# Side-chain swaps in a nanobody against a Clostridium transcriptional regulator

The target is a transcriptional regulator from Clostridium, or possibly one domain of it: MPEVLFNKNDYKMLESLIERECNAPAASLTIKQLMRITEMSLSKIRSVKDNFILMNFIAEGSKDGNSKTYYITQQGVEHFKLVFGFDDKKINEMIDNFKKAYGEEE

The starting nanobody, numbered sequentially like the target, is: QVQLVESGGGLVQAGGSLRLSCAASGRISDNYAIGWFRQAQGKEREFVATIILIADKTYYTNSVKGRFTISRDDATNTVYLQMNSLKPEDTAIYYCAAPPIAQLYGKPTESSYSYWGQGTQVTVSS

In silico complex, binder last:
């Protein structure tokens, strides 16, 4: 089976969602908005989006009119932190909020 | 499409050091992590250390922190595990593994890793 591969530029999508606090169905961005922010081509961003959904790093959010939207999941935020090693206040706060909402304590 | 070959295992007295090498062939780039697992006799394979190549970020299991150091040499496409202050509990077969970074989420487990070497034995005598 083909491997899912991400390069550094692909992670601009996750970074954009984190920076804009797009972490819930009502807090999400359309492909057009993501293209503008990341400067990816339509072909590239569709491929990147599909692969992030496959890995459960992003999910489909509430529709904006007829347009699908996307937000970052808890798994996506934790993946981004793991890969880049950021000790960023926003990332840690977002992870803590996910843990409060979904009870990840063990 | 990635091949991994471990070397550097052997017998060492407690308190001693060994340096393991993982030589990778094929196309390894920022899309991958390279790390080490170990399996003691009668136990499950457990995570030891990884280096995520996109930003050279390293992670270690708690029992080896401060004693083991993972590093890489891009010129030779080789990752090293420097193991210091070895204990009998470190005795195991050590495996090198190279997953795409897309497969890294949550705690590293055996199922997160797609490519494996053959293993190299490390034995620490008391």
């Amino acid at each position: 089976m083909p491997e899912v591969l991400f390069n550094k530029n692909d992670y601009k999508m996750l970074e954009s969602l984190i920076e804009r606090e797009c972490n819930a169905p009502a807090a999400s961005l359309t492909i057009k908005q993501l293209m503008r922010i990341t400067e990816m081509s339509l072909s590239k961003i569709r491929s990147v989006k599909d692969n992030f959904i496959l890995m459960n790093f992003i999910a489909e959010g509430s529709k904006d009119g007829n347009s699908k939207t996307y937000y970052i999941t808890q798994q996506g935020v934790e993946h981004f932190k793991l890969v880049f090693g950021f000790d960023d206040k926003k990332i840690n706060e977002m992870i803590d909020n996910f843990k409060k909402a979904y009870g990840e304590e063990e | 499409q990635v091949q991994l070959v471990e070397s550097g295992g052997g017998l060492v007295q407690a308190g001693g050091s060994l340096r393991l090498s993982c030589a990778a062939s094929g196309r390894i780039s920022d899309n991958y992590a390279i790390g080490w697992f170990r399996q003691a006799q009668g136990k499950e394979r457990e995570f030891v250390a990884t280096i995520i190549l996109i930003a050279d970020k390293t992670y270690y299991t708690n029992s080896v922190k401060g004693r083991f150091t993972i590093s890489r040499d891009d010129a030779t496409n080789t990752v090293y595990l420097q193991m210091n202050s070895l204990k009998p509990e470190d005795t195991a077969i050590y495996y090198c593994a190279a997953p795409p970074i897309a497969q890294l989420y949550g705690k590293p487990t055996e199922s997160s890793y797609s490519y494996w070497g053959q293993g190299t034995q490390v034995t620490v005598s008391s």

Nothing here comes from measurement; every structure and outcome is a computed prediction.

Round 1. Problem: Is any binding penalty predicted from the nanobody swaps K57R and Y105D? Solution: Yes, a large one. In the starting design, K57 rests against target G85, and Y105 lies on target M55, F57 and Q75. The variant cannot be placed reliably on the target. Putting a charged aspartate beside methionine and phenylalanine is a plausible cause, though the arginine may contribute. The starting design remains the running best.

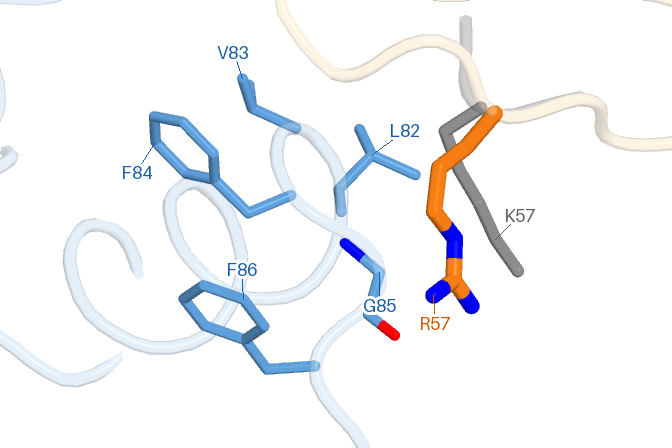
K57R overlaid on the earlier pose near target F84 and G85, with the old side chain gray, the new one orange and target residues blue. Throughout, dashed lines are the polar contacts of just the one model drawn; the description keeps to bonds found in a majority of the models.

Round 2. Problem: If the running best acquires A55S and Y105L, which way is binding expected to move? Solution: Upward, most likely. Binder A55 only grazes target V83 and F84, whereas serine, with its added hydroxyl, hydrogen-bonds to the V83 backbone and sits against F84. Binder L105 loses target M55 and just brushes F57 and Q75, and the pose shifts. The new bond may outweigh the lost packing, but neither swap is tested alone. Both carry forward.

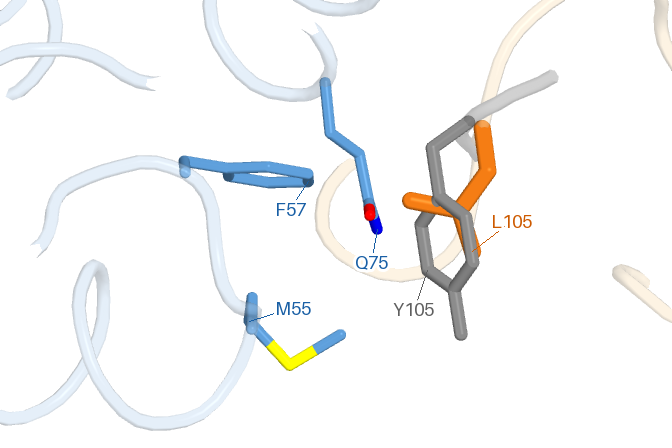
Y105L beside target M55, F57 and Q75.

Round 3. Problem: Do S55L and G106F give better predicted affinity than the running best has? Solution: No, far poorer, and both are dropped. Leucine lacks the hydroxyl that suits binder S55 to the backbone of target V83. Binder G106 has no lasting target contact, but phenylalanine there could restrict the CDR3 loop. No dependable pose emerges to distinguish these explanations.

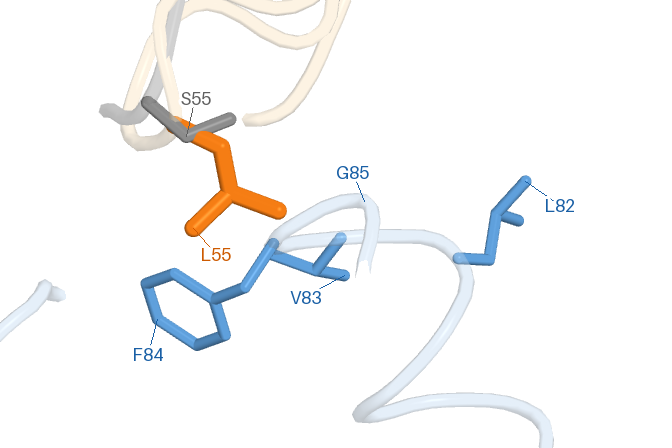
S55L overlaid on the earlier pose near target V83 and F84.

Round 4. Problem: Is any binding penalty expected from I52V and Y115G? Solution: Yes, a heavy one, so neither stays. In the running best, I52 presses on target V83, and Y115 lightly touches target E3. Valine shortens a hydrophobic side chain, while glycine removes a ring that may also support CDR3. Either loss could explain why the variant finds no convincing position.

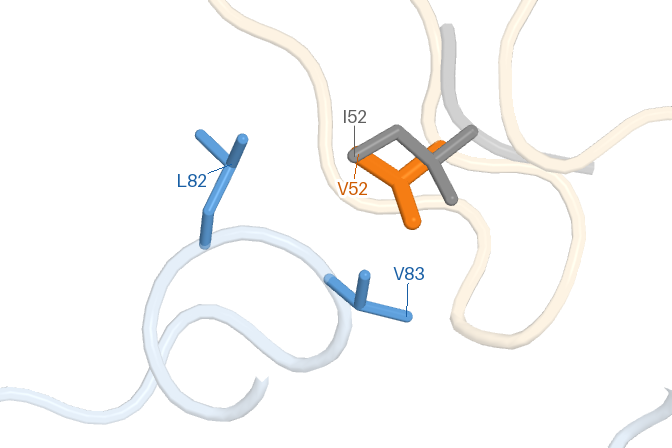
I52V overlaid on the earlier pose near target L82 and V83.

Round 5. Problem: Suppose the running best gains Y32R and L105F; where does predicted binding go? Solution: Sharply downward, and the pair is discarded. Binder Y32 hydrogen-bonds to target E3 and lies against L5, while binder L105 skims target F57 and Q75. Arginine could in principle pair with glutamate, but no trustworthy pose shows it doing so. Losing the tyrosine ring may matter, as may the added bulk at 105.

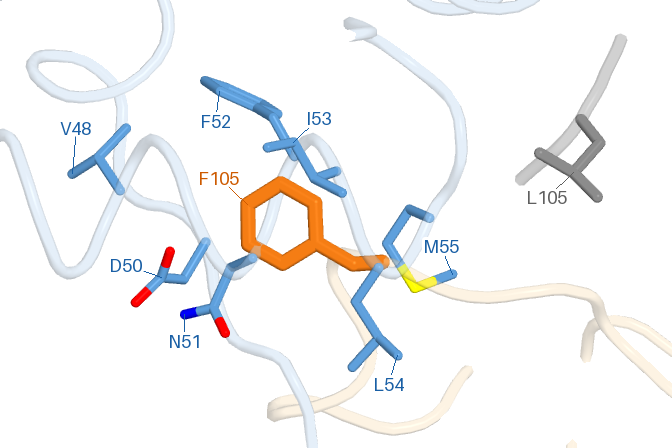
L105F overlaid on the earlier pose, with target N51, L54 and M55 among the residues drawn.

Round 6. Problem: Do P100R and K107Y improve on the predicted affinity of the running best? Solution: No, it falls a long way, and neither is kept. Binder P100 nestles against target E3 and L5, whereas binder K107 makes no consistent contact. Replacing a compact, rigid contact residue with a long, charged one is the likelier problem, although the variant's placement is too uncertain to confirm this.

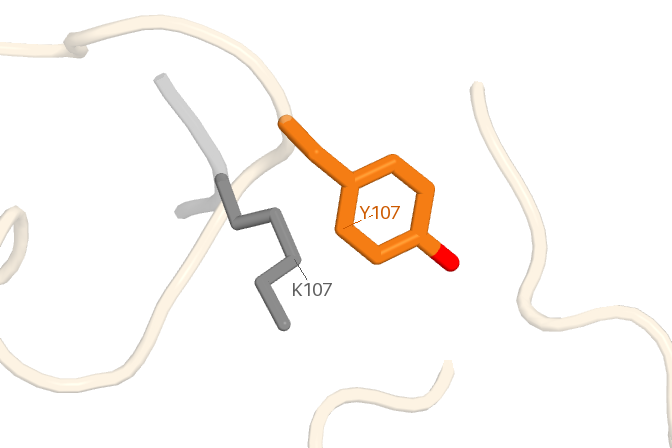
K107Y, with no target residue near enough to draw.

Round 7. Problem: Do I54L and P100N carry any predicted binding penalty? Solution: Yes, a severe one, leaving the running best unchanged. Binder I54 fits against target K8, Y11 and F84, and binder P100 against target E3 and L5. Leucine keeps the hydrophobic character with different branching, while asparagine gives up proline's ring and its backbone constraint. The latter seems more disruptive, but the new contacts cannot be assigned.

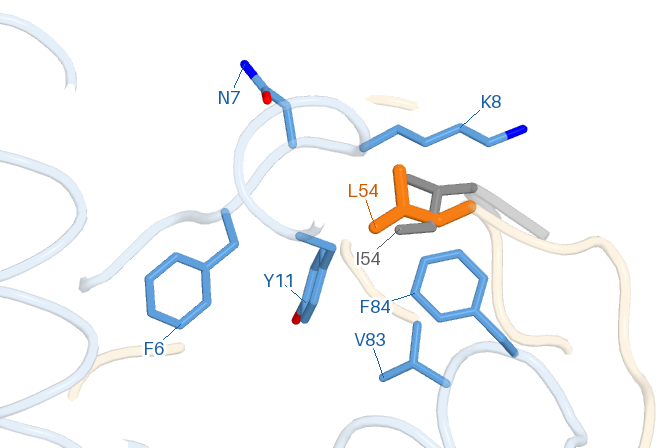
I54L overlaid on the earlier pose near target K8, Y11 and F84.

Round 8. Problem: With N31F and P100N added to the running best, which direction does modelled binding take? Solution: Steeply downward, so both are set aside. Binder N31 touches target L5 and hydrogen-bonds to the F6 backbone, which a phenylalanine side chain cannot do. The variant has no credible pose. Its loss of P100, shared with rounds 6 and 7, suggests that the proline matters, without isolating it.

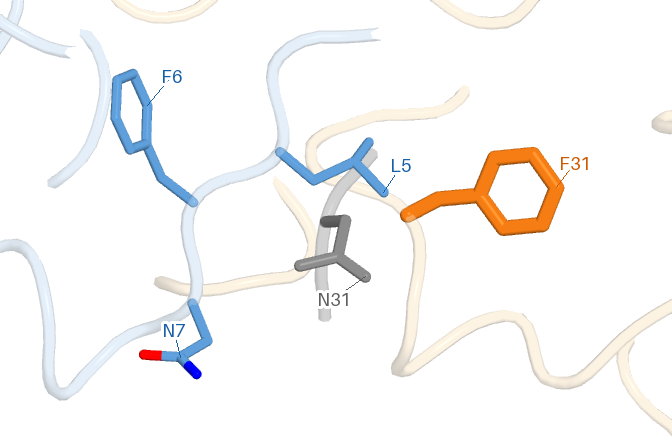
N31F overlaid on the earlier pose near target L5, F6 and N7.

Round 9. Problem: Is predicted affinity higher with Y59Q and L104Y than in the running best? Solution: No, it is much lower, and the pair is dropped. Binder Y59 hydrogen-bonds to the backbone of target L82, and both Y59 and binder L104 lean on that residue. The L104 backbone also bonds to target H79. The variant's pose is unresolved; a shorter glutamine and a bulkier tyrosine may spoil the fit around L82.

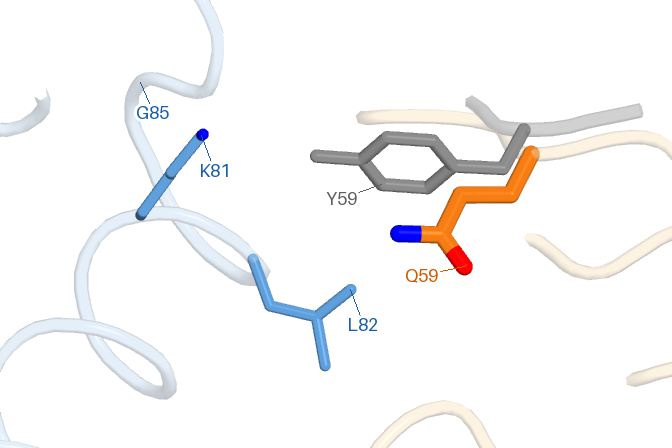
Y59Q beside target K81, L82 and G85.

Round 10. Problem: Is there any computed cost to binding from I52V and S55Y? Solution: Yes, a large one, and neither carries forward. Both binder positions meet target V83, I52 through packing and S55 through a hydrogen bond to its backbone. Valine may leave a gap, and tyrosine holds its hydroxyl much farther out than serine does. Without a reliable pose, both explanations remain inferences.

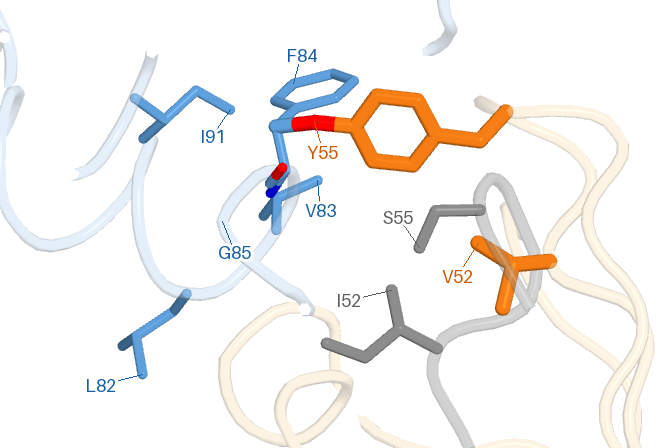
S55Y and I52V beside target L82, V83 and F84.

Round 11. Problem: If the running best takes on P100S and Q103R, how is binding expected to respond? Solution: With a steep drop, so the running best stands. Binder Q103 only brushes target M55, while binder P100 sits firmly on target E3 and L5. The variant settles into no clear position. Serine may loosen a loop that proline holds in shape, though the arginine cannot be excluded.

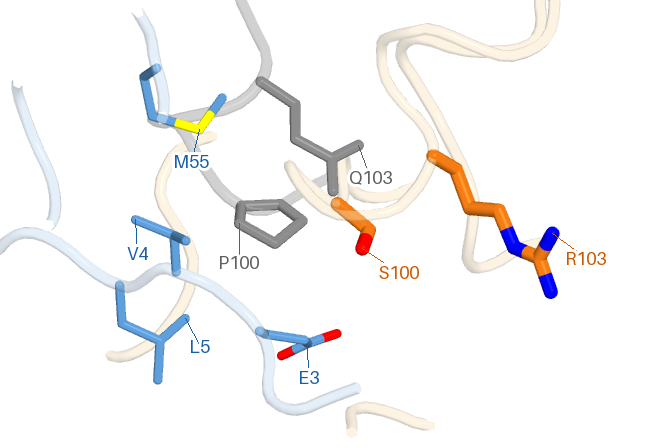
P100S and Q103R overlaid on the earlier pose near target E3, L5 and M55.

Round 12. Problem: Do Y32W and K107Y give better predicted affinity than the running best has? Solution: Yes, better, and both are adopted. Binder W32 loses tyrosine's hydrogen bond to target E3 and only grazes E3 and L5, while position 107 still makes no lasting contact. The pose shifts: binder R27 gains a salt bridge to target E3, and binder N31 loses its bond to target F6. The charge pair may compensate, but contacts at the swapped positions do not explain the gain.

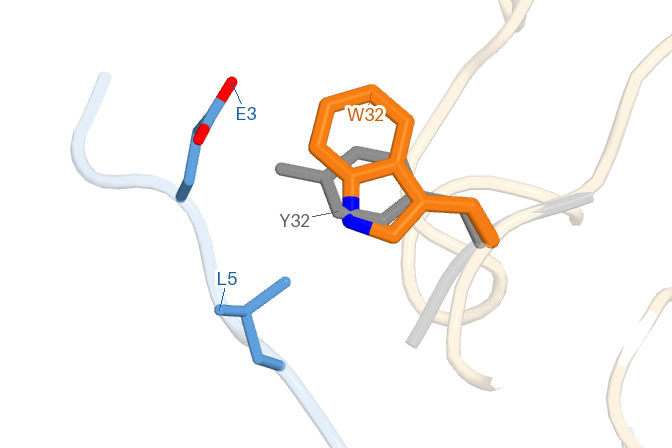
Y32W beside target E3 and L5.

Round 13. Problem: Is any binding penalty predicted from N31S and I54L? Solution: Yes, a major one, and the pair is not kept. In the running best, N31 rests on target L5, and I54 meets target N7, K8 and Y11. The variant cannot be positioned with confidence. Both swaps preserve the general chemistry, one polar and one hydrophobic, so the old contacts offer little explanation.

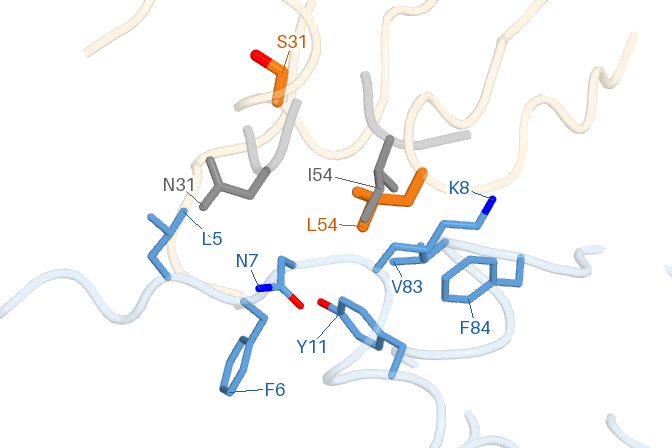
I54L and N31S beside target L5, N7, K8 and Y11.

Round 14. Problem: Suppose the running best acquires L105H and Y115K; which way does modelled binding move? Solution: Far downward, so both are discarded. Binder H105 keeps leucine's contacts with target F57 and Q75 and adds a hydrogen bond to Q75. However, binder K115 loses tyrosine's packing and hydrogen bond with target E3, and the salt bridge from binder R27 disappears too. The losses at E3 probably outweigh the new bond, and lysine's positive charge does not secure a replacement contact.

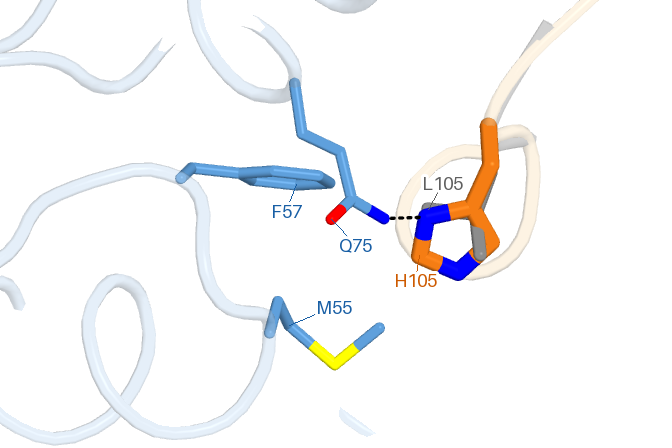
L105H beside target M55, F57 and Q75.

Round 15. Problem: Do N31S and W32Y raise predicted affinity above that of the running best? Solution: No, they lower it greatly, and the running best is unchanged. Binder N31 lies on target L5, and binder W32 lightly touches target E3 and L5. Tyrosine might be expected to recover its bond to E3, but no dependable pose appears. These modest contacts do not account for so large a fall.

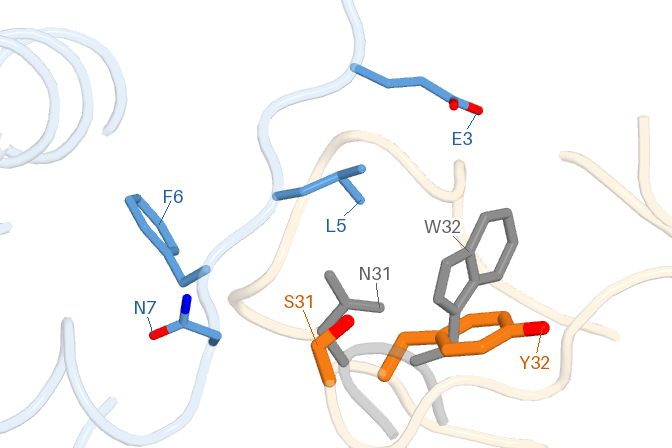
W32Y and N31S overlaid on the earlier pose near target E3, L5 and F6.

Round 16. Problem: Do W32Y and S55A bring any expected binding penalty? Solution: Yes, a large one, so neither stays. Both restore starting residues, yet the variant's placement is uncertain. Binder W32 has only glancing contacts to lose, whereas alanine removes the hydroxyl that lets binder S55 bond to the backbone of target V83. This fits a useful role for serine, although position 32 may share the blame.

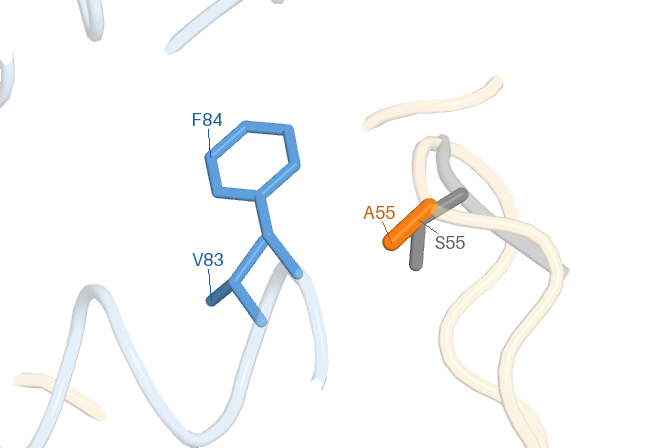
S55A overlaid on the earlier pose near target V83 and F84.

Round 17. Problem: If Y59L and Q103I enter the running best, where is binding predicted to go? Solution: A long way down, and both are dropped. Binder Q103 merely skims target E3, but binder Y59 both lies against target L82 and bonds to its backbone. A leucine side chain cannot make that bond. No convincing pose results, which together with round 9 suggests that tyrosine's reach and hydroxyl matter here.

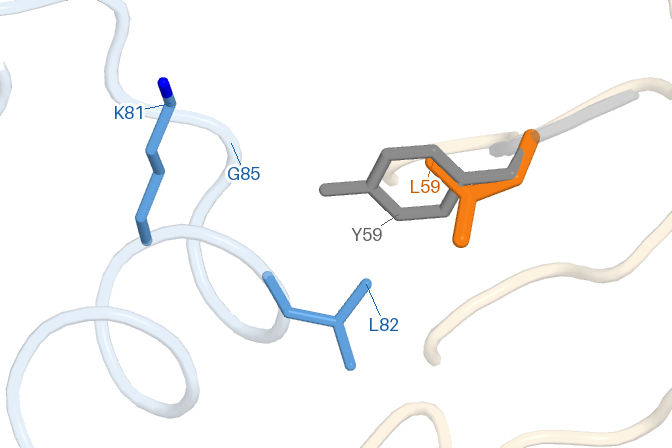
Y59L overlaid on the earlier pose near target K81, L82 and G85.

Round 18. Problem: Is computed affinity better with I54L and P99G than in the running best? Solution: Yes, and both carry forward. Binder L54 keeps target K8 and Y11 and trades N7 for the hydrophobic F84. Binder I101 gains target V83, while binder L105 loses target Q75. Position 99 has no steady contact before or after. Since I54L fares badly with other partners in rounds 7 and 13, glycine may let CDR3 adjust to accommodate it.

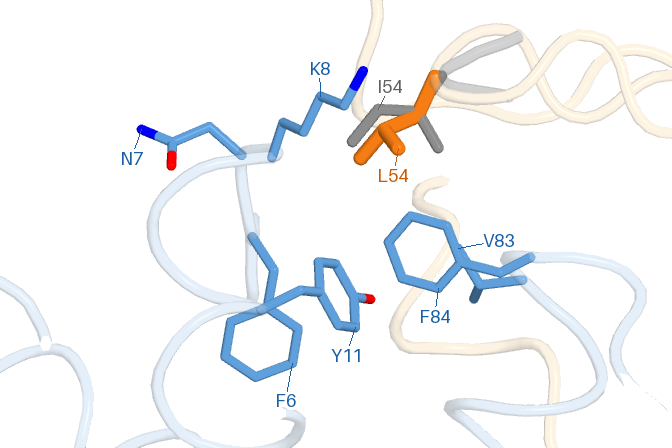
I54L beside target N7, K8, Y11 and F84.

Round 19. Problem: Is any binding penalty predicted from N31S and W32Y in the present running best? Solution: None; they bring a bonus, and both are kept. Binder S31 stays on target L5 and gains a hydrogen bond to the F6 backbone. Where W32 simply rests on target E3, Y32 hydrogen-bonds to it and lies against L5, although binder R27 loses its salt bridge. The same pair does badly in round 15, so its benefit evidently depends on I54L, P99G or both.

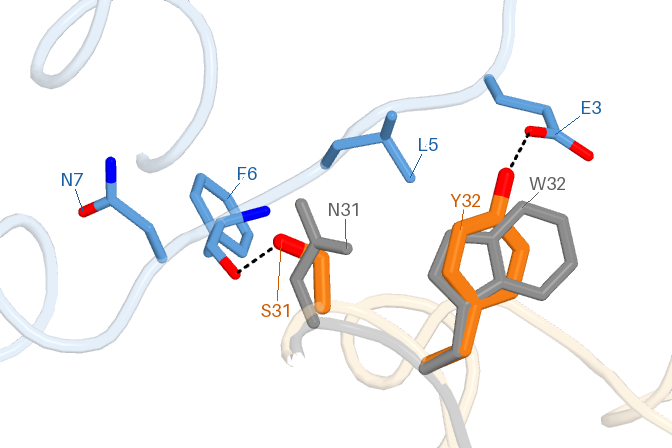
N31S and W32Y beside target E3, L5 and F6.

The overall best comes from round 19. It carries N31S, I54L, A55S, P99G, Y105L and K107Y, has a confidently modelled interface, and is predicted to bind far better than the starting nanobody.

Its sequence is: QVQLVESGGGLVQAGGSLRLSCAASGRISDSYAIGWFRQAQGKEREFVATIILLSDKTYYTNSVKGRFTISRDDATNTVYLQMNSLKPEDTAIYYCAAGPIAQLLGYPTESSYSYWGQGTQVTVSS

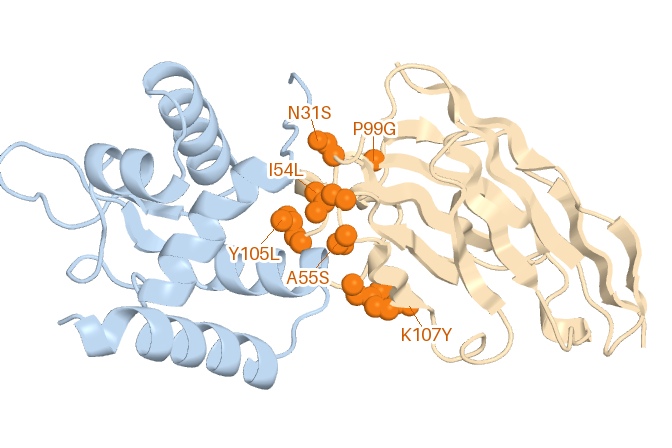
The whole final complex, with the target pale blue, the binder pale orange and side chains that differ from the start as orange spheres.

What does this target want from a binder? Along the target's E3 to F6 loop, the predictions favor a small polar side chain at binder position 31, tyrosines at 32 and 115 to hydrogen-bond with E3, and compact P100 and A102 for close packing. Against target Y11, V83 and F84, they favor aliphatic side chains at binder positions 52, 54 and 101, while leucine at 105 suffices against target F57. Hydrogen bonds border this hydrophobic patch: binder S55 and Y59 reach the backbones of target V83 and L82, and the binder's L104 backbone reaches target H79.

The predictions argue against replacing binder P100, Y59 or Y115, shortening I52, putting bulk at 55 or placing an acid at 105, though each warning rests on paired swaps. They also favor judging a swap in its setting, since the same changes at binder positions 31, 32 and 54 accompany both gains and losses depending on the rest of the nanobody.